Designing a minibinder against NAD-dependent methanol dehydrogenase from Burkholderiales

Target sequence: MASAFNPPADGIGLDGLTRGWAHIERAMLNGSDAEARRQLMSASMQGAMAFQKGLGCVHSLSHSLGGINPRLHHGTLNAMFLPAVVRFNAEAESVQREDRLNRMAHAMGLSSGSDIPDAIRDMNARLNLPSGLAAMGVERAQFDAIISGALKDHCHATNPRLASAQDYEHILSTSL

Starting binder sequence: QYPPVSYEEFKDTFTRIAVELGANPDKLDERLARLRSALGLSGLSDEEFDEFLRHYEPKFMLDMFFSMMEALQ

In silico complex, binder last:
Amino acid sequence: MASAFNPPADGIGLDGLTRGWAHIERAMLNGSDAEARRQLMSASMQGAMAFQKGLGCVHSLSHSLGGINPRLHHGTLNAMFLPAVVRFNAEAESVQREDRLNRMAHAMGLSSGSDIPDAIRDMNARLNLPSGLAAMGVERAQFDAIISGALKDHCHATNPRLASAQDYEHILSTSL
Amino acid sequence: QYPPVSYEEFKDTFTRIAVELGANPDKLDERLARLRSALGLSGLSDEEFDEFLRHYEPKFMLDMFFSMMEALQ
Repeated sequence: MASAFNPPADGIGLDGLTRGWAHIERAMLNGSDAEARRQLMSASMQGAMAFQKGLGCVHSLSHSLGGINPRLHHGTLNAMFLPAVVRFNAEAESVQREDRLNRMAHAMGLSSGSDIPDAIRDMNARLNLPSGLAAMGVERAQFDAIISGALKDHCHATNPRLASAQDYEHILSTSL
Repeated sequence: QYPPVSYEEFKDTFTRIAVELGANPDKLDERLARLRSALGLSGLSDEEFDEFLRHYEPKFMLDMFFSMMEALQ
């Protein structure tokens, strides 16, 4: 369904990103930080209110891999895939046309959309998340099964740029 | 243990942001219902949702944050 009104919906979502980016580390590292947790709740609410685009390759891959190994935490998998998927989506026509990554970078206090992947990877390290999929026990021998599941997942179709099997292999390889 | 974020605090924050962005105050319950549905929580009573917010875990917060970042692209 096309939006009948194009309001500051992007404004709601980008403000949510600012709040979330500024407070995620405080909330994760100190569960008693009530202000940080309140800000993250607001950020989640703002995202859900503003965006109806669906999910994409982060979730198609994490659903597939989580199905193969249910012991892997879904949010951690998303953290591992997001840097590579941002790079993949940077080539999407709609992402470039609407300057989405630079607008996100501005909301995050970064200079450019090209800084987002490294900023996420650096944050993941500060949160003591795994350095990559290999640290979580994922092996190249599993790639064909993961890719097959990702291509069938409903989130595959809603990514801003449709991924081939080779694109997924590249995303997996650079997330190891 | 994580200190709770009450349903009332959540709703107050939601209301302020929605009104600031021009939402009709008479439609805020509808917008809140859409938010609860988007979070997969439409089947919870207000009390159950309040209990969910009281135990909002960091790992869930991480998942929601990365989902938001993906959706913005």

All structures and binding outcomes here are computational predictions, and none has been measured.

Trial 1. Problem: What does L21W, in the starting binder's first helix, do to the complex? Solution: The modelled interface is essentially unchanged. Leu21 touches target Ile12, and the larger tryptophan also reaches Gly11 and Asp15. Elsewhere, binder Leu72 gains a hydrogen bond to target Arg100, while binder Glu9 loses its salt bridge with target Arg38. Covering more surface brings no net benefit, and the starting design remains the current lead.

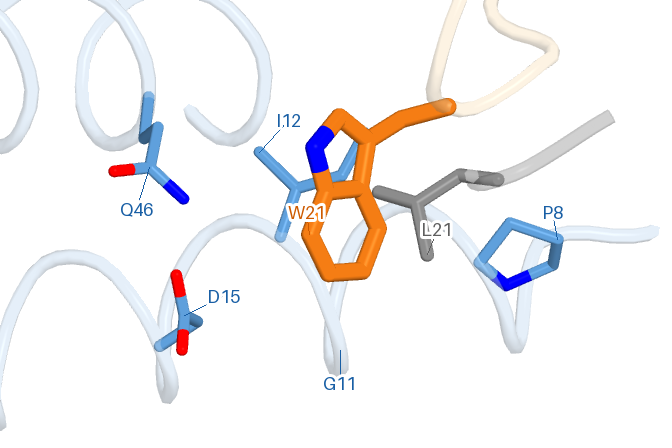
L21W near target Gly11, Ile12 and Asp15, with the old side chain gray, the new one orange and target residues blue. These views use one predicted model apiece and draw its polar contacts as dashes; a bond that most other predictions lack is treated as absent in the text.

Trial 2. Problem: How does the binder fare with F10Y+K59E, in its first and third helices? Solution: The pair is predicted to strengthen binding and becomes the current lead. Tyr10 lies against target Met41 and Met45, as phenylalanine did, and Glu59 keeps the lysine's contact with target His73. Binder Ala38 and Met64 gain contact with target Phe51, though a few other contacts lapse. An added hydroxyl or a reversed charge could matter, but neither swap finds a new partner, and neither can be credited alone.

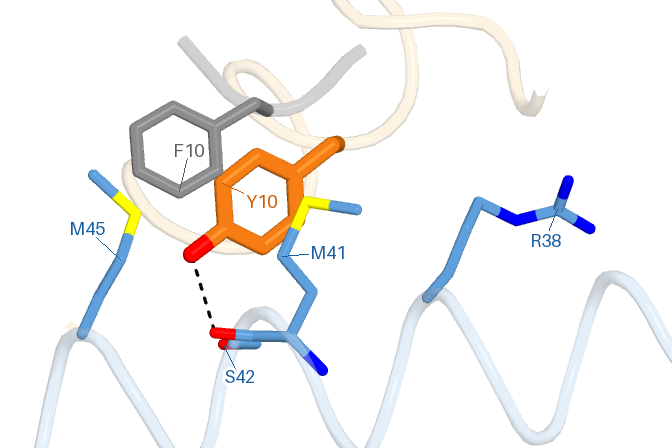
F10Y with target Arg38, Met41, Ser42 and Met45.

Trial 3. Problem: What follows from S67Y in the third helix? Solution: The modelled interface deteriorates, so the swap is dropped. Ser67 touches target Phe51 and hydrogen-bonds to His59. Tyrosine keeps Phe51 and reaches Leu55, but gives up the bond. Binder Glu9 also loses its salt bridge with target Arg38. A bulky, rigid ring may be hard to accommodate where serine fits.

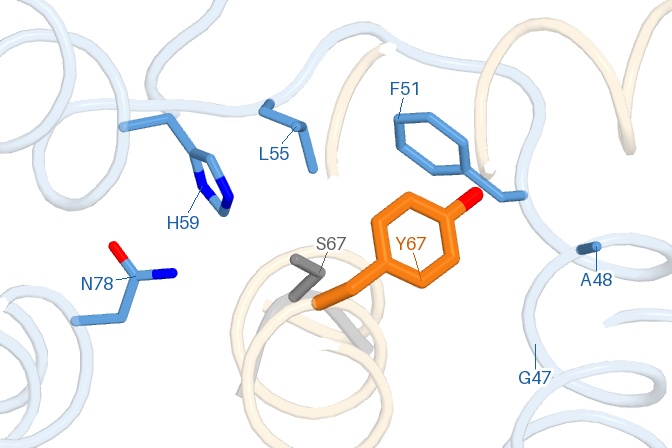
S67Y among target Phe51, Leu55, His59 and Asn78.

Trial 4. Problem: What is the effect of D63S+S67T, a turn apart on the third helix? Solution: These swaps are predicted to destabilize the complex and are not kept. Asp63 hydrogen-bonds to target Asn78, whereas the shorter serine only grazes that area. Thr67 preserves the bond to target His59 but trades Phe51 for Leu55. Losing the Asn78 bond is a plausible cost, although threonine's branched shape could also contribute.

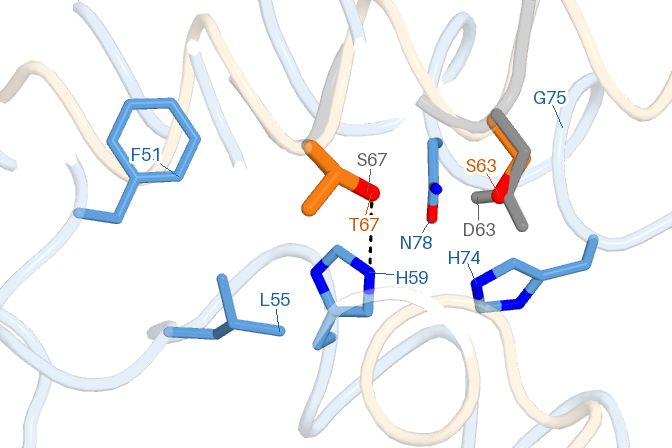
D63S+S67T near target Phe51, Leu55, His59 and Asn78.

Trial 5. Problem: How does V5W, in the binder's N-terminal loop, affect the complex? Solution: It is predicted to weaken binding, and the current lead stands. Val5 rests against target Arg37 and Arg38, but tryptophan finds no lasting partner. The binder shifts, and its Glu9 loses the salt bridge with Arg38. The large ring probably cannot occupy the space valine uses.

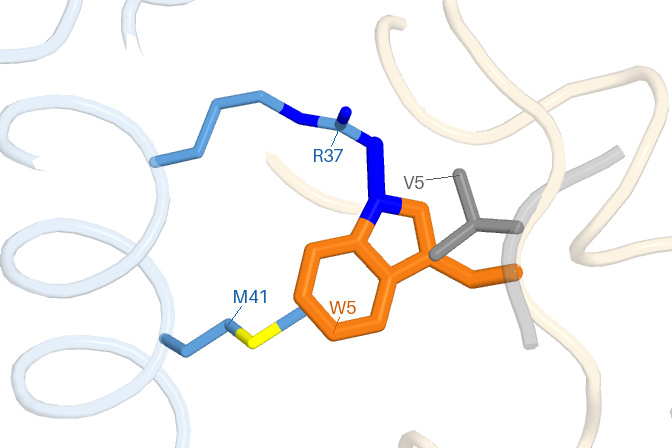
V5W near target Arg37 and Met41, with the old binder overlaid on the new pose.

Trial 6. Problem: What happens with Q73Y at the binder's C-terminus? Solution: The modelled interface deteriorates sharply, and the swap is rejected. Gln73 sits against target Val86, Leu101 and Met104 and hydrogen-bonds to Asn89. With tyrosine, the binder cannot be placed reliably, so its new contacts are unknown. A site that suits a flexible amide may have no room for an aromatic ring.

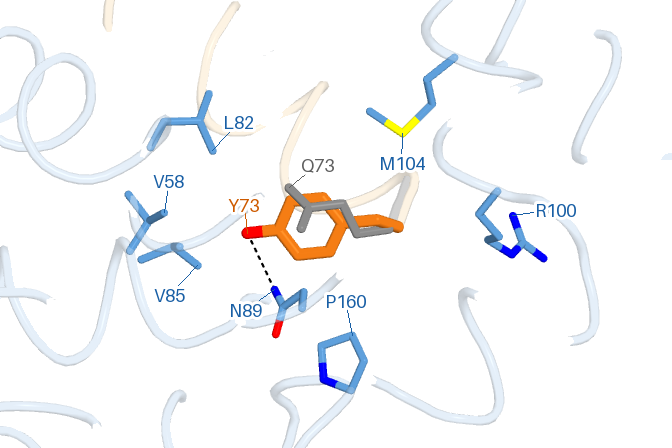
Q73Y near target Val85, Asn89, Arg100 and Met104.

Trial 7. Problem: And what of Q73G at the same position? Solution: Glycine is predicted to destabilize the complex, so Gln73 stays. Without a side chain, the residue loses its bond to target Asn89 and only brushes Leu101, Met104 and their neighbours. The backbone bond from binder Leu72 to target Arg100 also disappears. Together with tyrosine, this suggests that the site favors glutamine's combination of reach and polar tip.

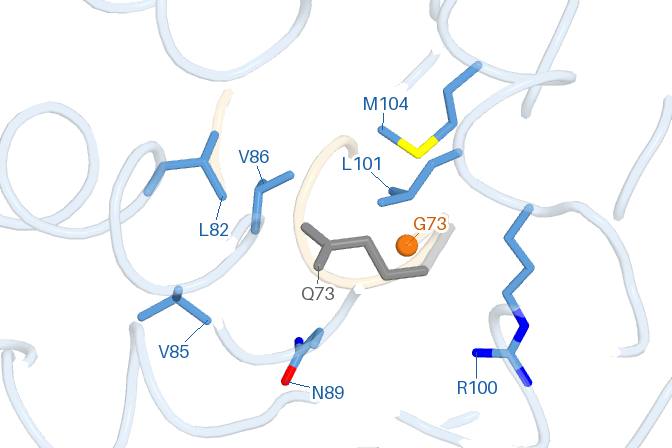
Q73G among target Val86, Asn89, Arg100, Leu101 and Met104.

Trial 8. Problem: Where does Y10F+D63E, in the first and third helices, leave the design? Solution: The modelled interface deteriorates, and neither swap is carried forward. Phe10 still meets target Met41 and Met45, and Glu63 still bonds to target Asn78, while contacts along the binder's first helix reshuffle. The preserved contacts do not explain the decline. Either the missing hydroxyl or the longer acid could be responsible.

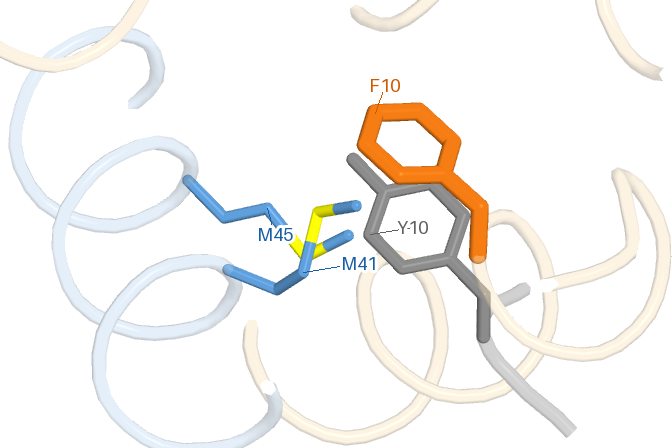
Y10F beside target Met41 and Met45, with the old binder overlaid on the new pose.

Trial 9. Problem: What comes of P58D in the third helix? Solution: The modelled interface improves greatly, making this the current lead. Pro58 touches target Met28, and aspartate keeps that contact while adding a salt bridge with Arg37. The pose also shifts: binder Tyr2, Pro3 and Val5 lose contacts around target Gly31 and Arg37, while binder Phe14 gains target Met41, and binder Ala18 and Ala23 gain target Met45. Charge pairing may drive the gain, but so may removing a proline from the helix and reseating the binder.

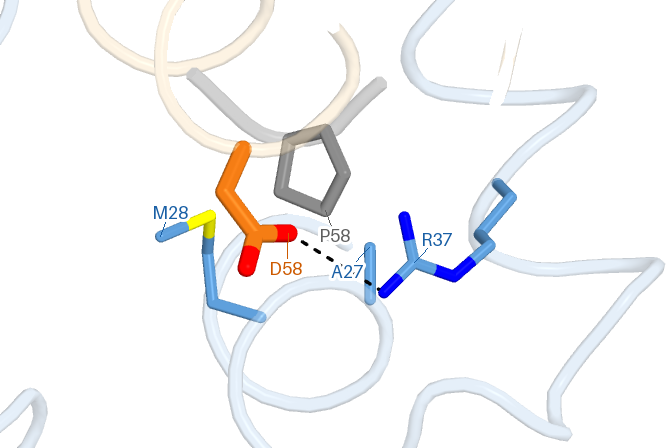
P58D next to target Ala27, Met28 and Arg37.

Trial 10. Problem: How does the complex respond to E57L+L62I in the third helix? Solution: The pair is predicted to weaken binding severely and is discarded. Leu57 touches target Arg37 and Met41 but cannot make the salt bridge that Glu57 forms with Arg37. Ile62 keeps leucine's contacts with target Met28 and Gly75 but loses Leu129. The missing charge pair is a likely cause, though this trial cannot separate the swaps.

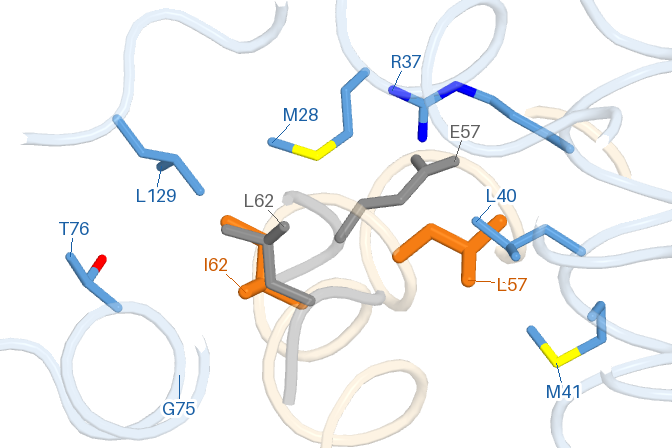
E57L+L62I with target Met28, Arg37, Met41, Gly75 and Leu129.

Trial 11. Problem: What does Y7W+E8Y do in the first helix? Solution: It is predicted to destabilize the complex substantially, so the current lead is retained. Tyr7 touches target His74, and Glu8 hydrogen-bonds to it. Afterwards, Trp7 meets target Met45 instead, and Tyr8 has no stable partner. Binder Glu9 regains its salt bridge with target Arg38, but the contacts that binder Phe14, Ala18 and Ala23 gained in trial 9 vanish. The pair seems to undo that favorable seating.

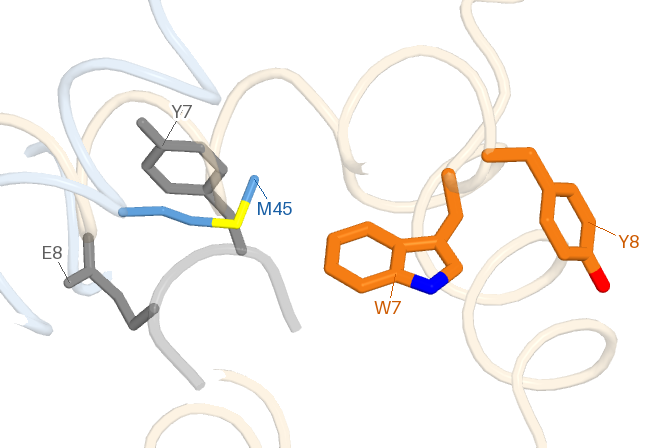
Y7W+E8Y near target Met45, with the old binder overlaid on the new pose.

Trial 12. Problem: What results from E8G+F60M, in the first and third helices? Solution: The modelled interface deteriorates markedly, and both swaps are dropped. Gly8 cannot make the glutamate's hydrogen bond to target His74, and Met60 fails to hold the phenylalanine's contact with target Met41. Glycine may also loosen the helix, while methionine lacks the ring's broad, rigid face. Their separate costs are unknown.

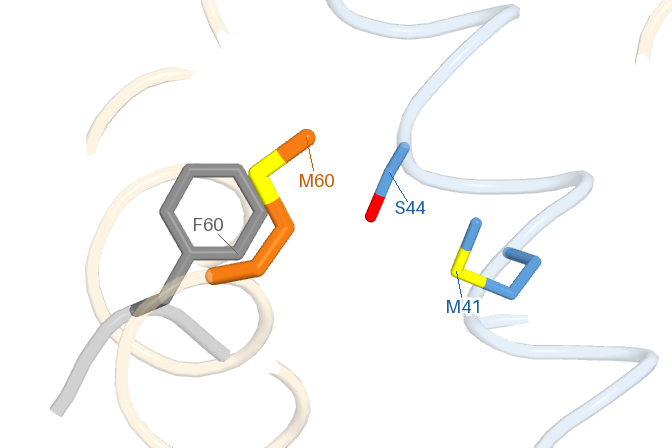
F60M beside target Met41 and Ser44.

Trial 13. Problem: What is the outcome of L21A in the first helix? Solution: Alanine is predicted to stabilize the complex, and this design becomes the current lead. In the pose adopted since trial 9, neither Leu21 nor Ala21 touches the target consistently, so contacts do not explain the gain. A small, helix-friendly side chain may help the binder's own shape.

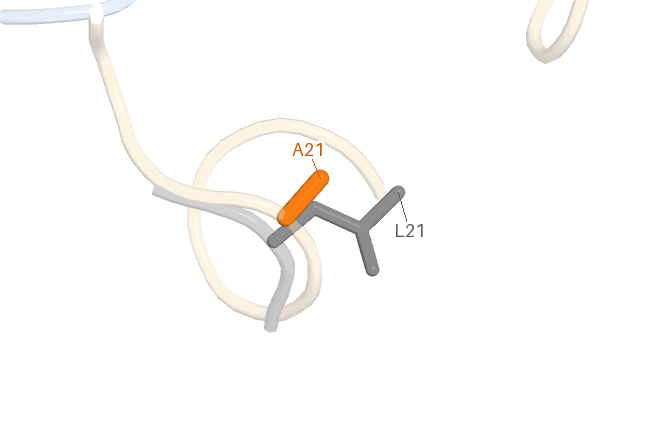
L21A, with no target residue close enough to be drawn.

Trial 14. Problem: How does F14Y, also in the first helix, perform? Solution: Binding is predicted to weaken greatly, and Phe14 is kept. Phenylalanine nestles against target Met41, Ser44 and Met45, whereas tyrosine holds only Met41. Binder Thr15, Ala23 and Pro25 also lose contacts with target Ala48, Met49 and Arg19, respectively. The hydroxyl probably fits poorly on this methionine-rich surface and displaces the surrounding segment.

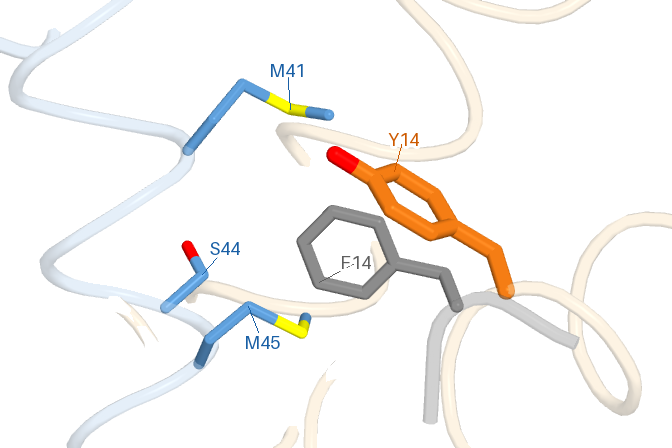
F14Y against target Met41, Ser44 and Met45.

Trial 15. Problem: What does S67Q do in the third helix? Solution: The modelled interface holds about level, and the current lead keeps serine. Glutamine gives up the hydrogen bond to target His59 but lies against Phe51, Leu55 and His59. That bond is therefore apparently dispensable. A flexible side chain may compensate for it in a way that tyrosine's ring cannot.

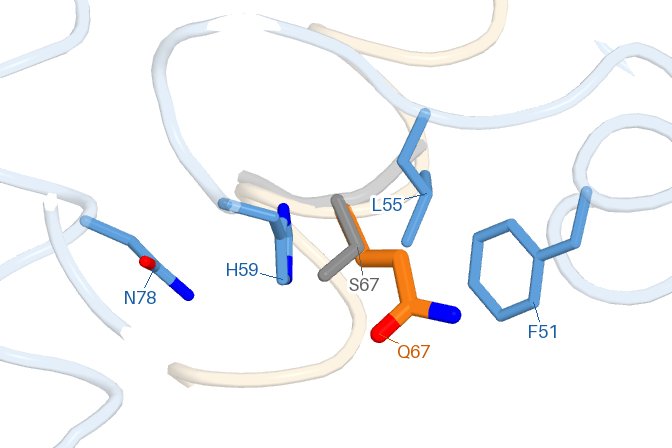
S67Q among target Phe51, Leu55, His59 and Asn78.

Trial 16. Problem: What is the consequence of L62T in the same helix? Solution: Predicted binding scarcely changes, and Leu62 stays. Leucine touches target Met28, Gly75 and Leu129, while the smaller threonine retains only Gly75. These nonpolar contacts seem to contribute little. That points toward E57L as the costlier swap in trial 10, although isoleucine is not tested alone.

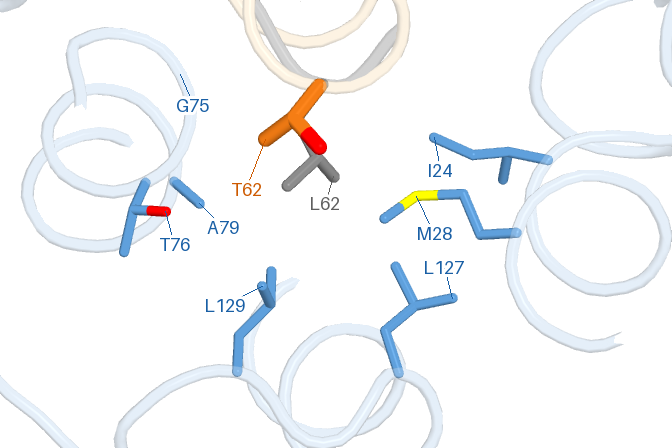
L62T with target Met28, Gly75 and Leu129.

Trial 17. Problem: How does the design fare with E70L, near the end of the third helix? Solution: Leucine is predicted to destabilize the complex severely and is rejected. Glu70 hydrogen-bonds to the target backbone from Gly56 through His59, and to the His59 side chain. Leucine touches target Val58 and Leu82 but makes none of those bonds. Backbone amides form a natural cradle for a carboxylate, and a hydrocarbon probably leaves them unsatisfied.

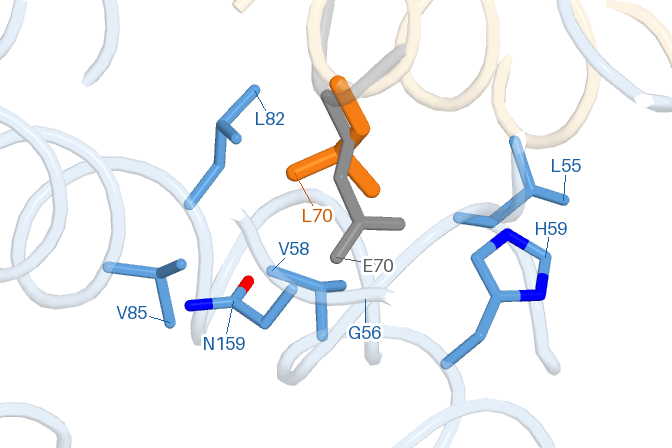
E70L near target Gly56, Val58, His59 and Leu82.

Trial 18. Problem: What follows from G22N, in the loop after the first helix? Solution: The modelled interface deteriorates, so glycine remains. Gly22 skims target Met49, and asparagine only brushes Met49 and Ile12. Farther away, binder Phe60, Met61 and Leu62 lose contacts with target Ser44, Ala27 and Met28, respectively. Local contacts explain little, but the turn may depend on glycine's backbone freedom.

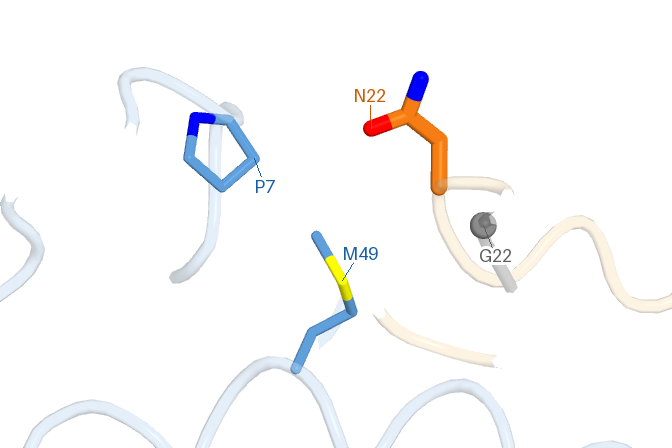
G22N near target Pro7 and Met49.

The best design is the one from trial 13. It carries F10Y+K59E+P58D+L21A and is predicted to bind far more strongly than the starting design, with a confidently modelled interface.

Final binder sequence: QYPPVSYEEYKDTFTRIAVEAGANPDKLDERLARLRSALGLSGLSDEEFDEFLRHYEDEFMLDMFFSMMEALQ

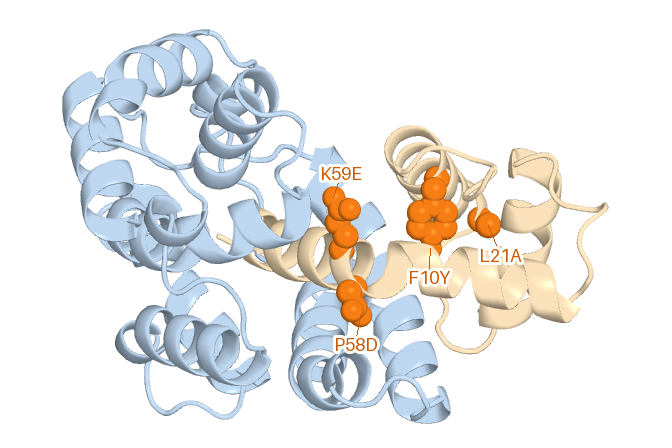
The final complex, with the target pale blue, the binder pale orange and side chains that differ from the start shown as orange spheres.

The predictions favor a binder whose third helix combines a nonpolar face with well-placed polar groups. Binder Phe65, Phe66, Met68, Met69 and Leu72 cover a surface that includes target Leu17, Trp21, Leu82, Met104 and Ile120, though no trial varies them. The clearest polar preferences are binder Glu70, for the target backbone from Gly56 to His59, and binder Gln73, for target Asn89. Acids at binder positions 57 and 58 suit the area around target Arg37, with Glu57 holding the salt bridge in the final model. Binder Asp63, bonded to target Asn78, also looks worth keeping, although it is changed only in paired swaps.

Against target Met41 and Met45, the models favor phenylalanine at binder position 14 and, less certainly, the Phe60 that meets Met41. Small residues suit binder positions 21 and 22, while position 62 tolerates threonine and position 67 glutamine. The predictions argue against a hydroxyl on the ring at position 14, tyrosine at 67 or 73, and trading the acid at 70, or probably at 57, for a nonpolar side chain.